# Substitutions in a nanobody against a probable Fe(2+)-trafficking protein

The target is the probable Fe(2+)-trafficking protein of Francisella tularensis subsp. holarctica: MTKVFCKKYHQELDAIPFQPLPGELGKKIHNEISNKAWQAWLAHQTILINEYRLNLIEPKAKEFLKEEMYKFLFEGKEEKPEQFSEI

The starting nanobody, numbered sequentially along its chain, is: QVQLVESGGGLVQAGGSLRLSCAASGSPESMNTFGWYRQAPGKQRELVAAITHENRVAYADSVKGRFTISRDNAKNTVYLQMNSLKPGDTAVYYCNLFANPQPFTPTYWGQGTQVTVSS

The two are predicted to dock like this:
Amino acid sequence: MTKVFCKKYHQELDAIPFQPLPGELGKKIHNEISNKAWQAWLAHQTILINEYRLNLIEPKAKEFLKEEMYKFLFEGKEEKPEQFSEI
Amino acid sequence: QVQLVESGGGLVQAGGSLRLSCAASGSPESMNTFGWYRQAPGKQRELVAAITHENRVAYADSVKGRFTISRDNAKNTVYLQMNSLKPGDTAVYYCNLFANPQPFTPTYWGQGTQVTVSS
Repeated sequence: MTKVFCKKYHQELDAIPFQPLPGELGKKIHNEISNKAWQAWLAHQTILINEYRLNLIEPKAKEFLKEEMYKFLFEGKEEKPEQFSEI
Repeated sequence: QVQLVESGGGLVQAGGSLRLSCAASGSPESMNTFGWYRQAPGKQRELVAAITHENRVAYADSVKGRFTISRDNAKNTVYLQMNSLKPGDTAVYYCNLFANPQPFTPTYWGQGTQVTVSS
């Protein structure tokens, strides 16, 4: 498995196996985010969808999730040892 | 909407083989990726192998050359052939399925199947 230096966890970890999103944002995530961090985001995304009852057909719901994803992966991180793990 | 059911786990002696299966039911997206993960007691769940709908594969370094992932798109089923098993392969094995590269869709997980490798 290819390694990346994960921007969320600040350590070398296994990469996401395949580019997770299309376009430049998907390439950025693939190069900079570990599979561990990506799986944590997917778990968090499920919580957001259920708590806000998001309709994923609606553009506003997708924009909300895209913004939350960027914050979760790159901006609003919890660093170890204080990481709150949601799986 | 989509349900995943693993099978094929069990007890096997070191050096032996097992074949896991995971069948998806419901209406899964046609462009998807299956993954196999495993979790041993006291350890974090780890990726073992993944396969896209176009049969691109990825393996954890610890299983390369011993495990082979494959899929049958007509049956919506993924397989994991596990050869040369070691006690360190003992874990609950989970399959998952998600649309790839579509963002903001759910990831589905199976309930898991136990693999125990005795020395």

All structures and binding outcomes here are computational predictions, and none has been measured.

1. F104V, in CDR3, is predicted to weaken binding. The phenylalanine lies against the target's helical K62, L65 and K66, whereas valine reaches only Q45. Binder T107 picks up target L42, but this apparently cannot replace a broad ring resting on leucine and the aliphatic stems of lysines.

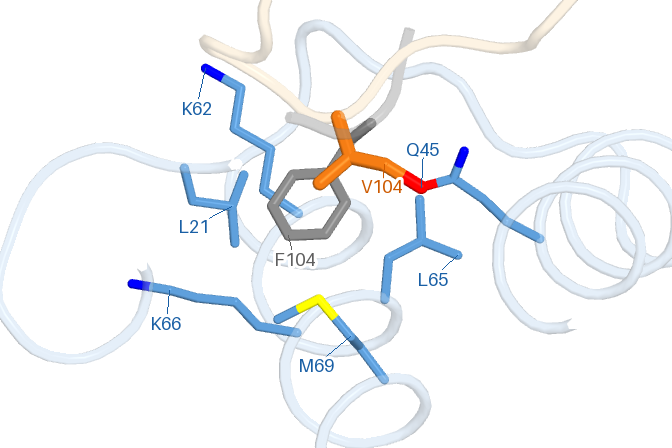
F104V near target K62, L65 and K66, with the old side chain gray, the new one orange and target residues blue. The close-ups each come from a single predicted structure, whose polar contacts are dashed; some don't hold up in repeat predictions, and the text doesn't count them.

2. I51Y, T52S and A58S in CDR2, together with F104V, are computed to be strongly unfavorable. No reliable docking emerges, so there are no new contacts to read. In the parent sequence, T52 and A58 rest on target F18 and I51 grazes it, so the set may disturb both that site and the one under binder F104.

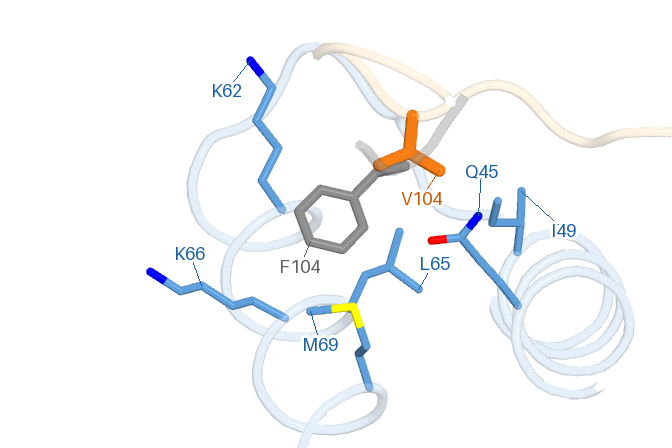
F104V with target Q45, K62, L65 and K66.

3. With R56D in CDR2 and P101D, F104I and T105F in CDR3, predicted binding is much weaker, and the nanobody cannot be placed with confidence. The set removes both the arginine lying on target F18 and the ring at binder position 104, but no single substitution can be blamed.

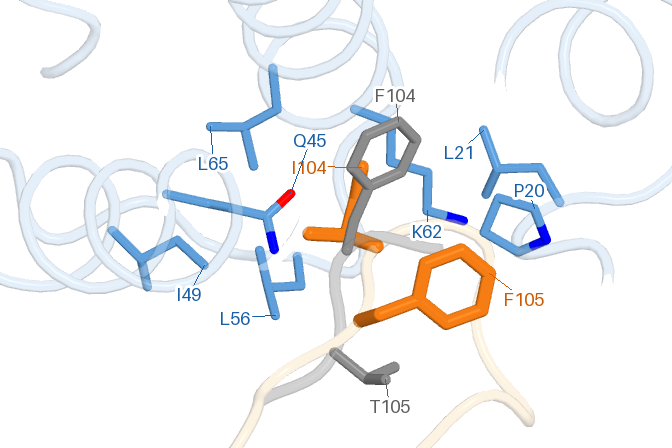
F104I and T105F with target L21, Q45, K62 and L65.

4. P103Y, in CDR3, is expected to hurt. Tyrosine keeps the proline's contact with target L21 and extends to L25, K66 and M69, while binder T107 gains target L42. These added contacts do not explain the result, although losing proline's restraint on the loop could carry a cost.

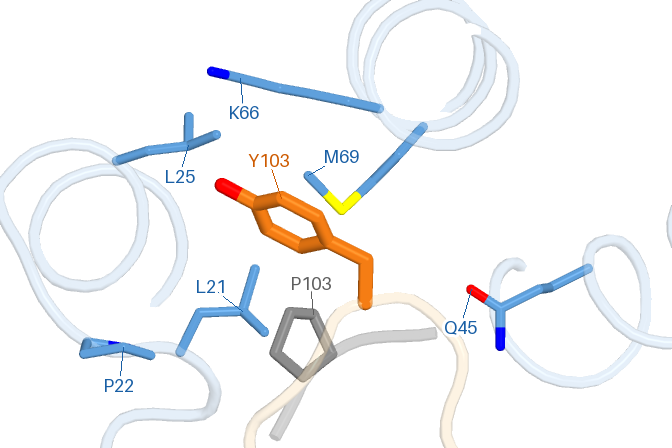
P103Y with target L21, L25, K66 and M69.

5. V57K, in CDR2, is predicted to impair binding. Valine and lysine both just brush target F18, so the contacts offer no explanation. Valine's preference for an extended backbone may matter here.

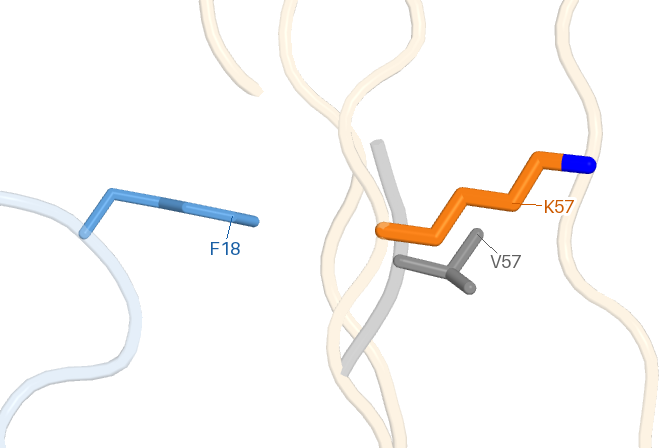
V57K beside target F18.

6. Combining R56F and V57W in CDR2 with P101Q and F104T in CDR3 is predicted to weaken binding sharply, leaving no dependable model of the complex. Threonine offers little of the nonpolar surface that F104 lays on target K62, L65 and K66, though the other substitutions may contribute too.

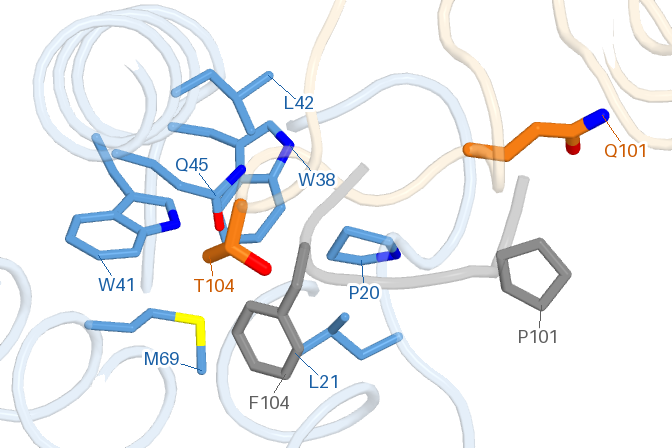
F104T and P101Q laid onto the parent's pose, with target P20, L21 and Q45.

7. F104W is computed to be unfavorable. Tryptophan stays on target K62 and L65 and adds a hydrogen bond from its backbone to Q45, but loses K66. Since a larger ring fails as the smaller valine does, the site seems to select for shape as well as hydrophobicity.

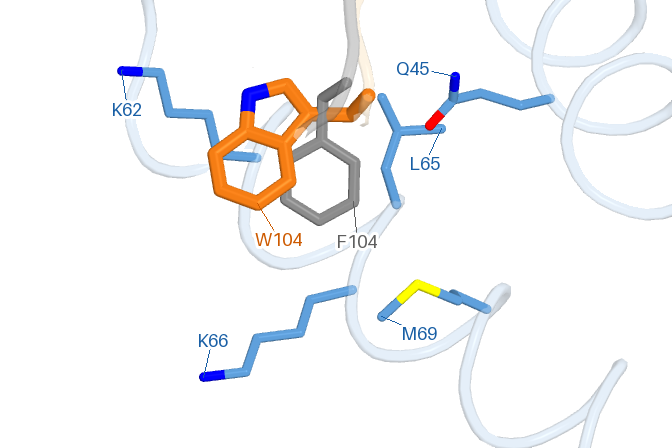
F104W with target Q45, K62, L65 and K66.

8. T33S in CDR1, Y59H in CDR2, and P101T and T105I in CDR3 are together expected to hurt. Serine lacks the threonine methyl group and lets go of target F18, and position 59 loses its backbone hydrogen bond to target M1. The CDR3 replacements remain marginal, near target P22 and Q45, so little seems to offset those losses.

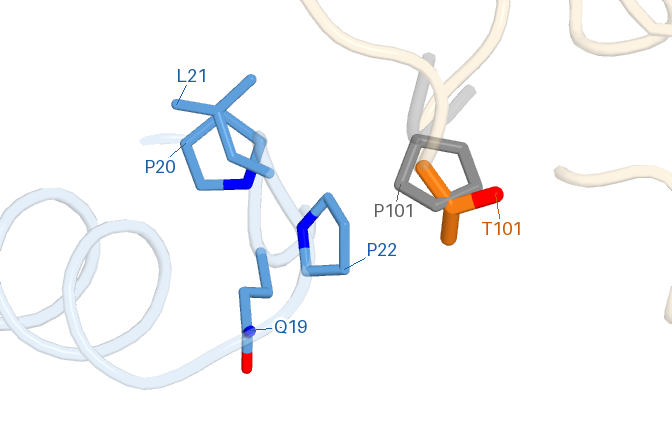
P101T beside target P20 and P22.

9. T52N and A58D in CDR2, with P103Y and T107N in CDR3, are predicted to strengthen binding, and this becomes the parent sequence. Binder N52 stays on target F18, D58 moves to M1, and Y103 again spans L21, L25, K66 and M69. The amide of binder N107 hydrogen-bonds to target Q39, and both it and binder F98 settle against target L42. P103Y alone is computed to be unfavorable, so the gain presumably needs at least one of its companions.

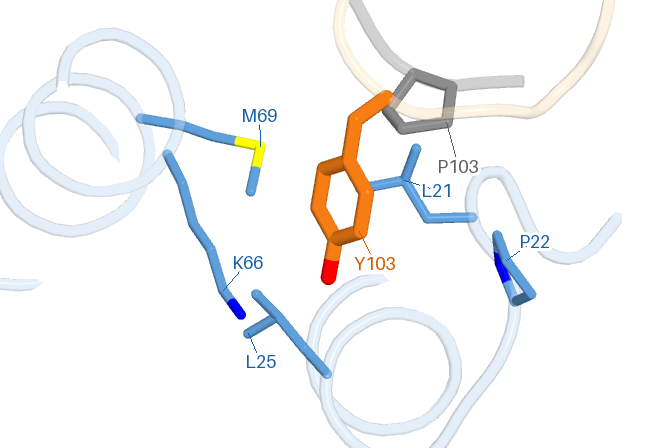
P103Y with target L21, P22, L25, K66 and M69.

10. With T33Y in CDR1 and N55D in CDR2, predicted binding is weaker. Tyrosine adds target P17 to the existing F18 contact, but binder R56 comes off F18, perhaps displaced by the extra bulk. Position 55 has no stable partner either way, though an effect of its new charge cannot be excluded.

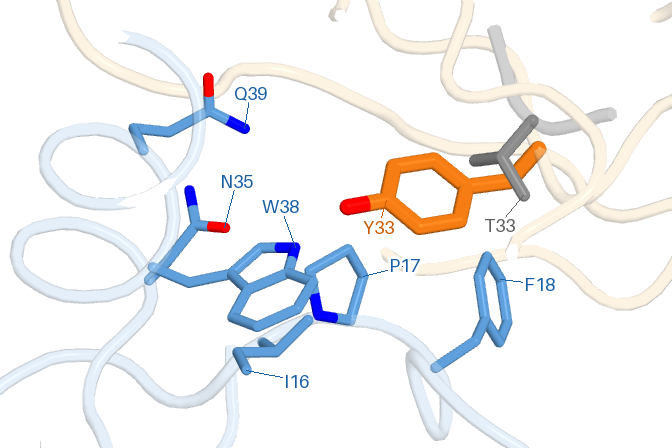
T33Y with target P17 and F18.

11. A50G, D58N and Y59L in CDR2, plus F98I in CDR3, are predicted to impair binding. Without the alanine methyl group, position 50 loses target P17 and scarcely meets F18. The backbone bond from position 59 to target M1 goes, as do the contacts of binder R56 with target F18 and position 98 with target W38. Binder N58 spreads over target M1, P17 and F18, hydrogen-bonding to the P17 backbone, and binder T105 gains target L42, apparently without making up the difference.

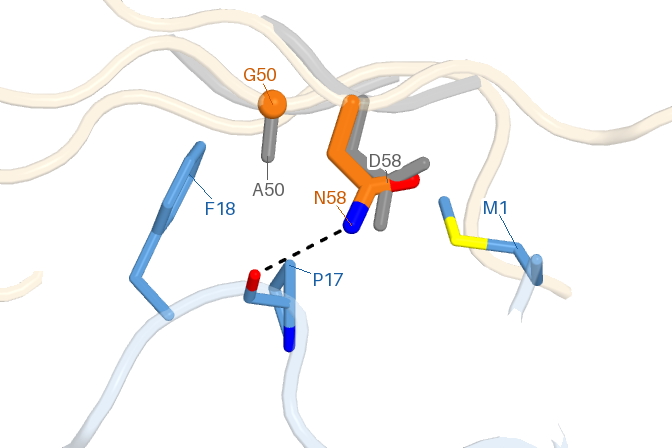
D58N and A50G with target M1, P17 and F18.

12. The pair F104V and T105F is computed to be unfavorable. Where threonine only skims target Q45, F105 meets L21, W38, L42, Q45 and M69 and hydrogen-bonds to Q45 through its backbone. V104, however, trades target K62, L65 and K66 for the loop residue L56, a loss that may outweigh the new packing.

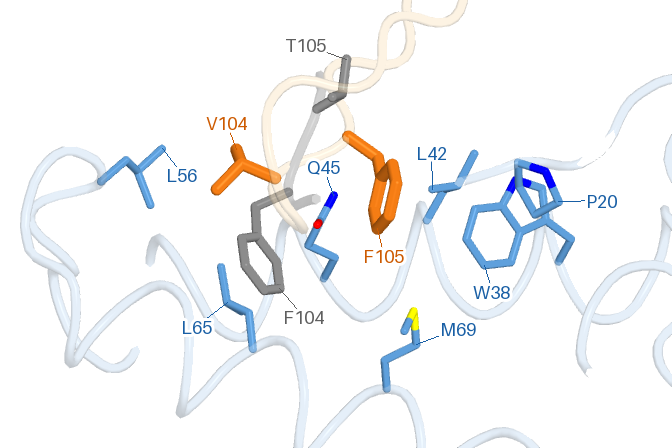
T105F and F104V with target W38, L42, L56, L65 and M69.

13. F104V alone, in the current parent sequence, is expected to hurt. Valine again leaves the target's helical patch for L56, while binder T105 gains target L42. This substitution could therefore account for the previous round's result by itself.

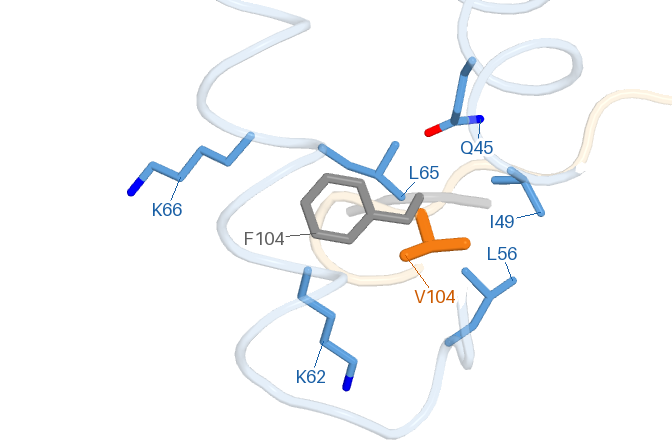
F104V with target L56, K62, L65 and K66.

14. F98L and P101D, both in CDR3, are predicted to improve binding and are carried forward. The proline only fringes target P20, L21 and P22, whereas aspartate forms a salt bridge with K62. Leucine keeps target L42 but gives up W38. Binder Q102, F104 and T105 gain target K62, Q45 and L42, respectively, while binder N107 loses its bond to target Q39. The charge pair is a plausible source of the gain, but neither substitution is tested alone.

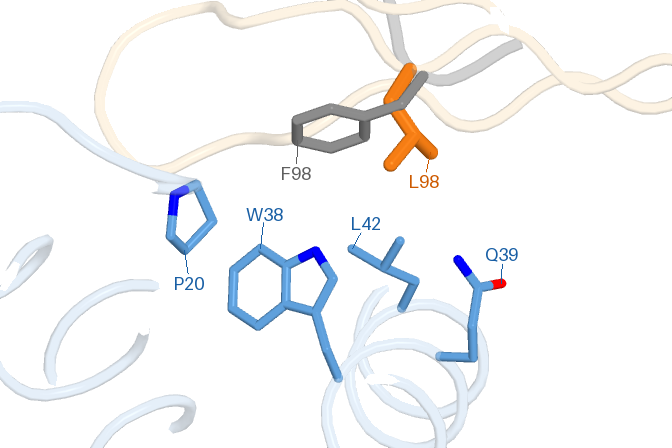
F98L with target W38, Q39 and L42.

15. I51W, V57L and Y59L in CDR2, with T105F, are computed to be highly unfavorable. Positions 51 and 57 still only graze target F18, L59 keeps the backbone bond to M1, and F105 packs extensively around W38 and L42. These contacts do not explain the loss, but the nanobody shifts on the target, possibly because the substitutions reshape CDR2.

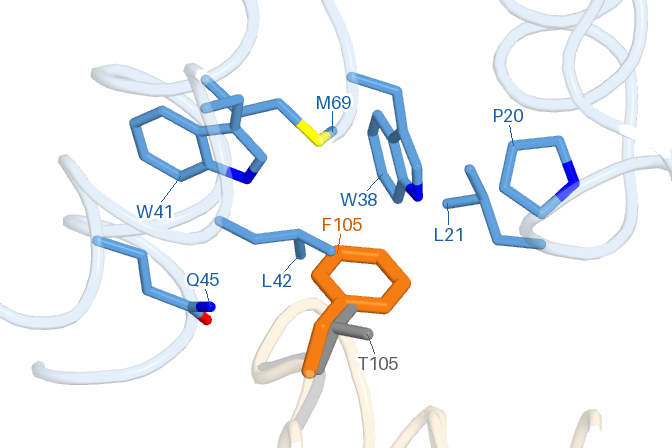
T105F with target L21, W38, L42, Q45 and M69.

16. T105F alone is predicted to strengthen binding and joins the parent sequence. It retains the threonine's contact with target L42 and backbone bond to Q45, and adds L21, W38 and M69. The ring appears to fill a hydrophobic pocket that threonine is too small for. The previous round's loss thus points to the CDR2 substitutions as a group.

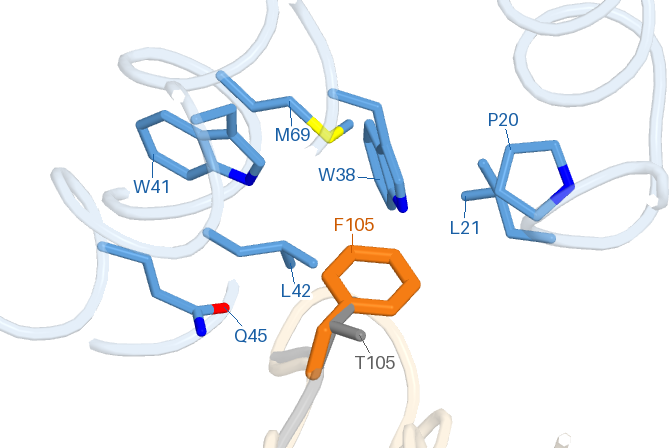
T105F with target P20, L21, W38, W41, L42 and M69.

17. R56M and L98Y leave predicted binding essentially unchanged and are not kept. Methionine lies on target F18 as arginine does, suggesting that the aliphatic chain provides this contact. Tyrosine adds target W38 to L42 without evident benefit, although opposing effects could cancel.

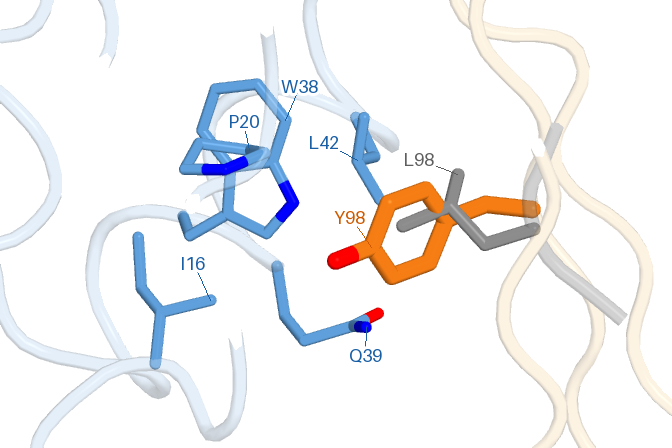
L98Y with target W38 and L42.

18. With D58S and F105L, predicted binding is far weaker. Serine keeps target F18 but loses M1. Leucine holds target W38, L42 and the backbone bond to Q45, but no longer reaches L21 or M69, though binder Y103 picks up M69. An underfilled pocket is a reasonable inference, but the loss of the aspartate may share the blame.

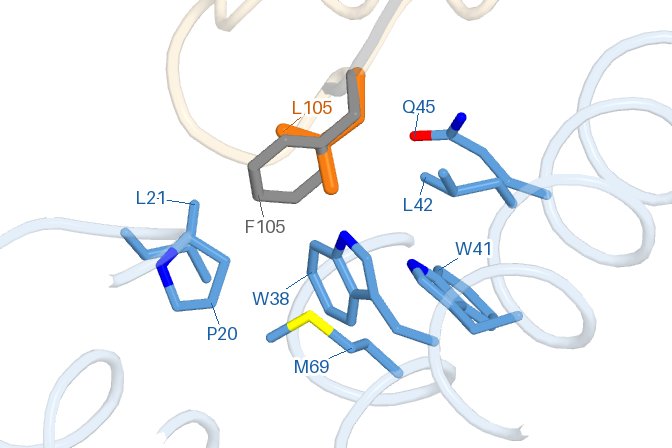
F105L with target L21, W38, L42, Q45 and M69.

The best design is that of round 16, carrying T52N, A58D, F98L, P101D, P103Y, T105F and T107N. Its interface is modelled with confidence, and its predicted binding is much stronger than at the start: QVQLVESGGGLVQAGGSLRLSCAASGSPESMNTFGWYRQAPGKQRELVAAINHENRVDYADSVKGRFTISRDNAKNTVYLQMNSLKPGDTAVYYCNLLANDQYFFPNYWGQGTQVTVSS

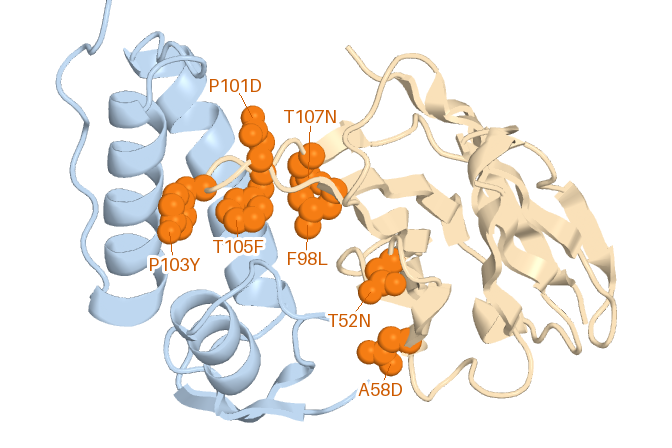
The final complex, with the target pale blue, the nanobody pale orange and the side chains that differ from the start as orange spheres.

Against this target, the predictions favor adjacent phenylalanines in CDR3. F105 occupies the pocket formed by target L21, W38, L42 and M69, and is the only substitution computed to help by itself. F104 ends up against target Q45, I49, L56 and L65, and every design replacing it has weaker predicted binding. Around them, with support only from combinations, the models favor an acidic residue at 101 facing target K62, Y103 on target L21 and K66, and a hydrophobic residue at 98 and N107 on target L42.

At the target's N-terminal loop, the predictions favor compact side chains around F18, namely binder T33, A50, N52 and D58, with a long one such as arginine or methionine at 56. Binder Y59 and D61 hydrogen-bond to the backbone of target M1. Framework L47 on target M1 and P17, and Y37 bonding to target N35 and Q39, complete the interface, though neither is varied. The models argue against replacing F104 or shrinking F105 and, less directly, against trimming T33 or A50 or enlarging positions 33, 51 and 57.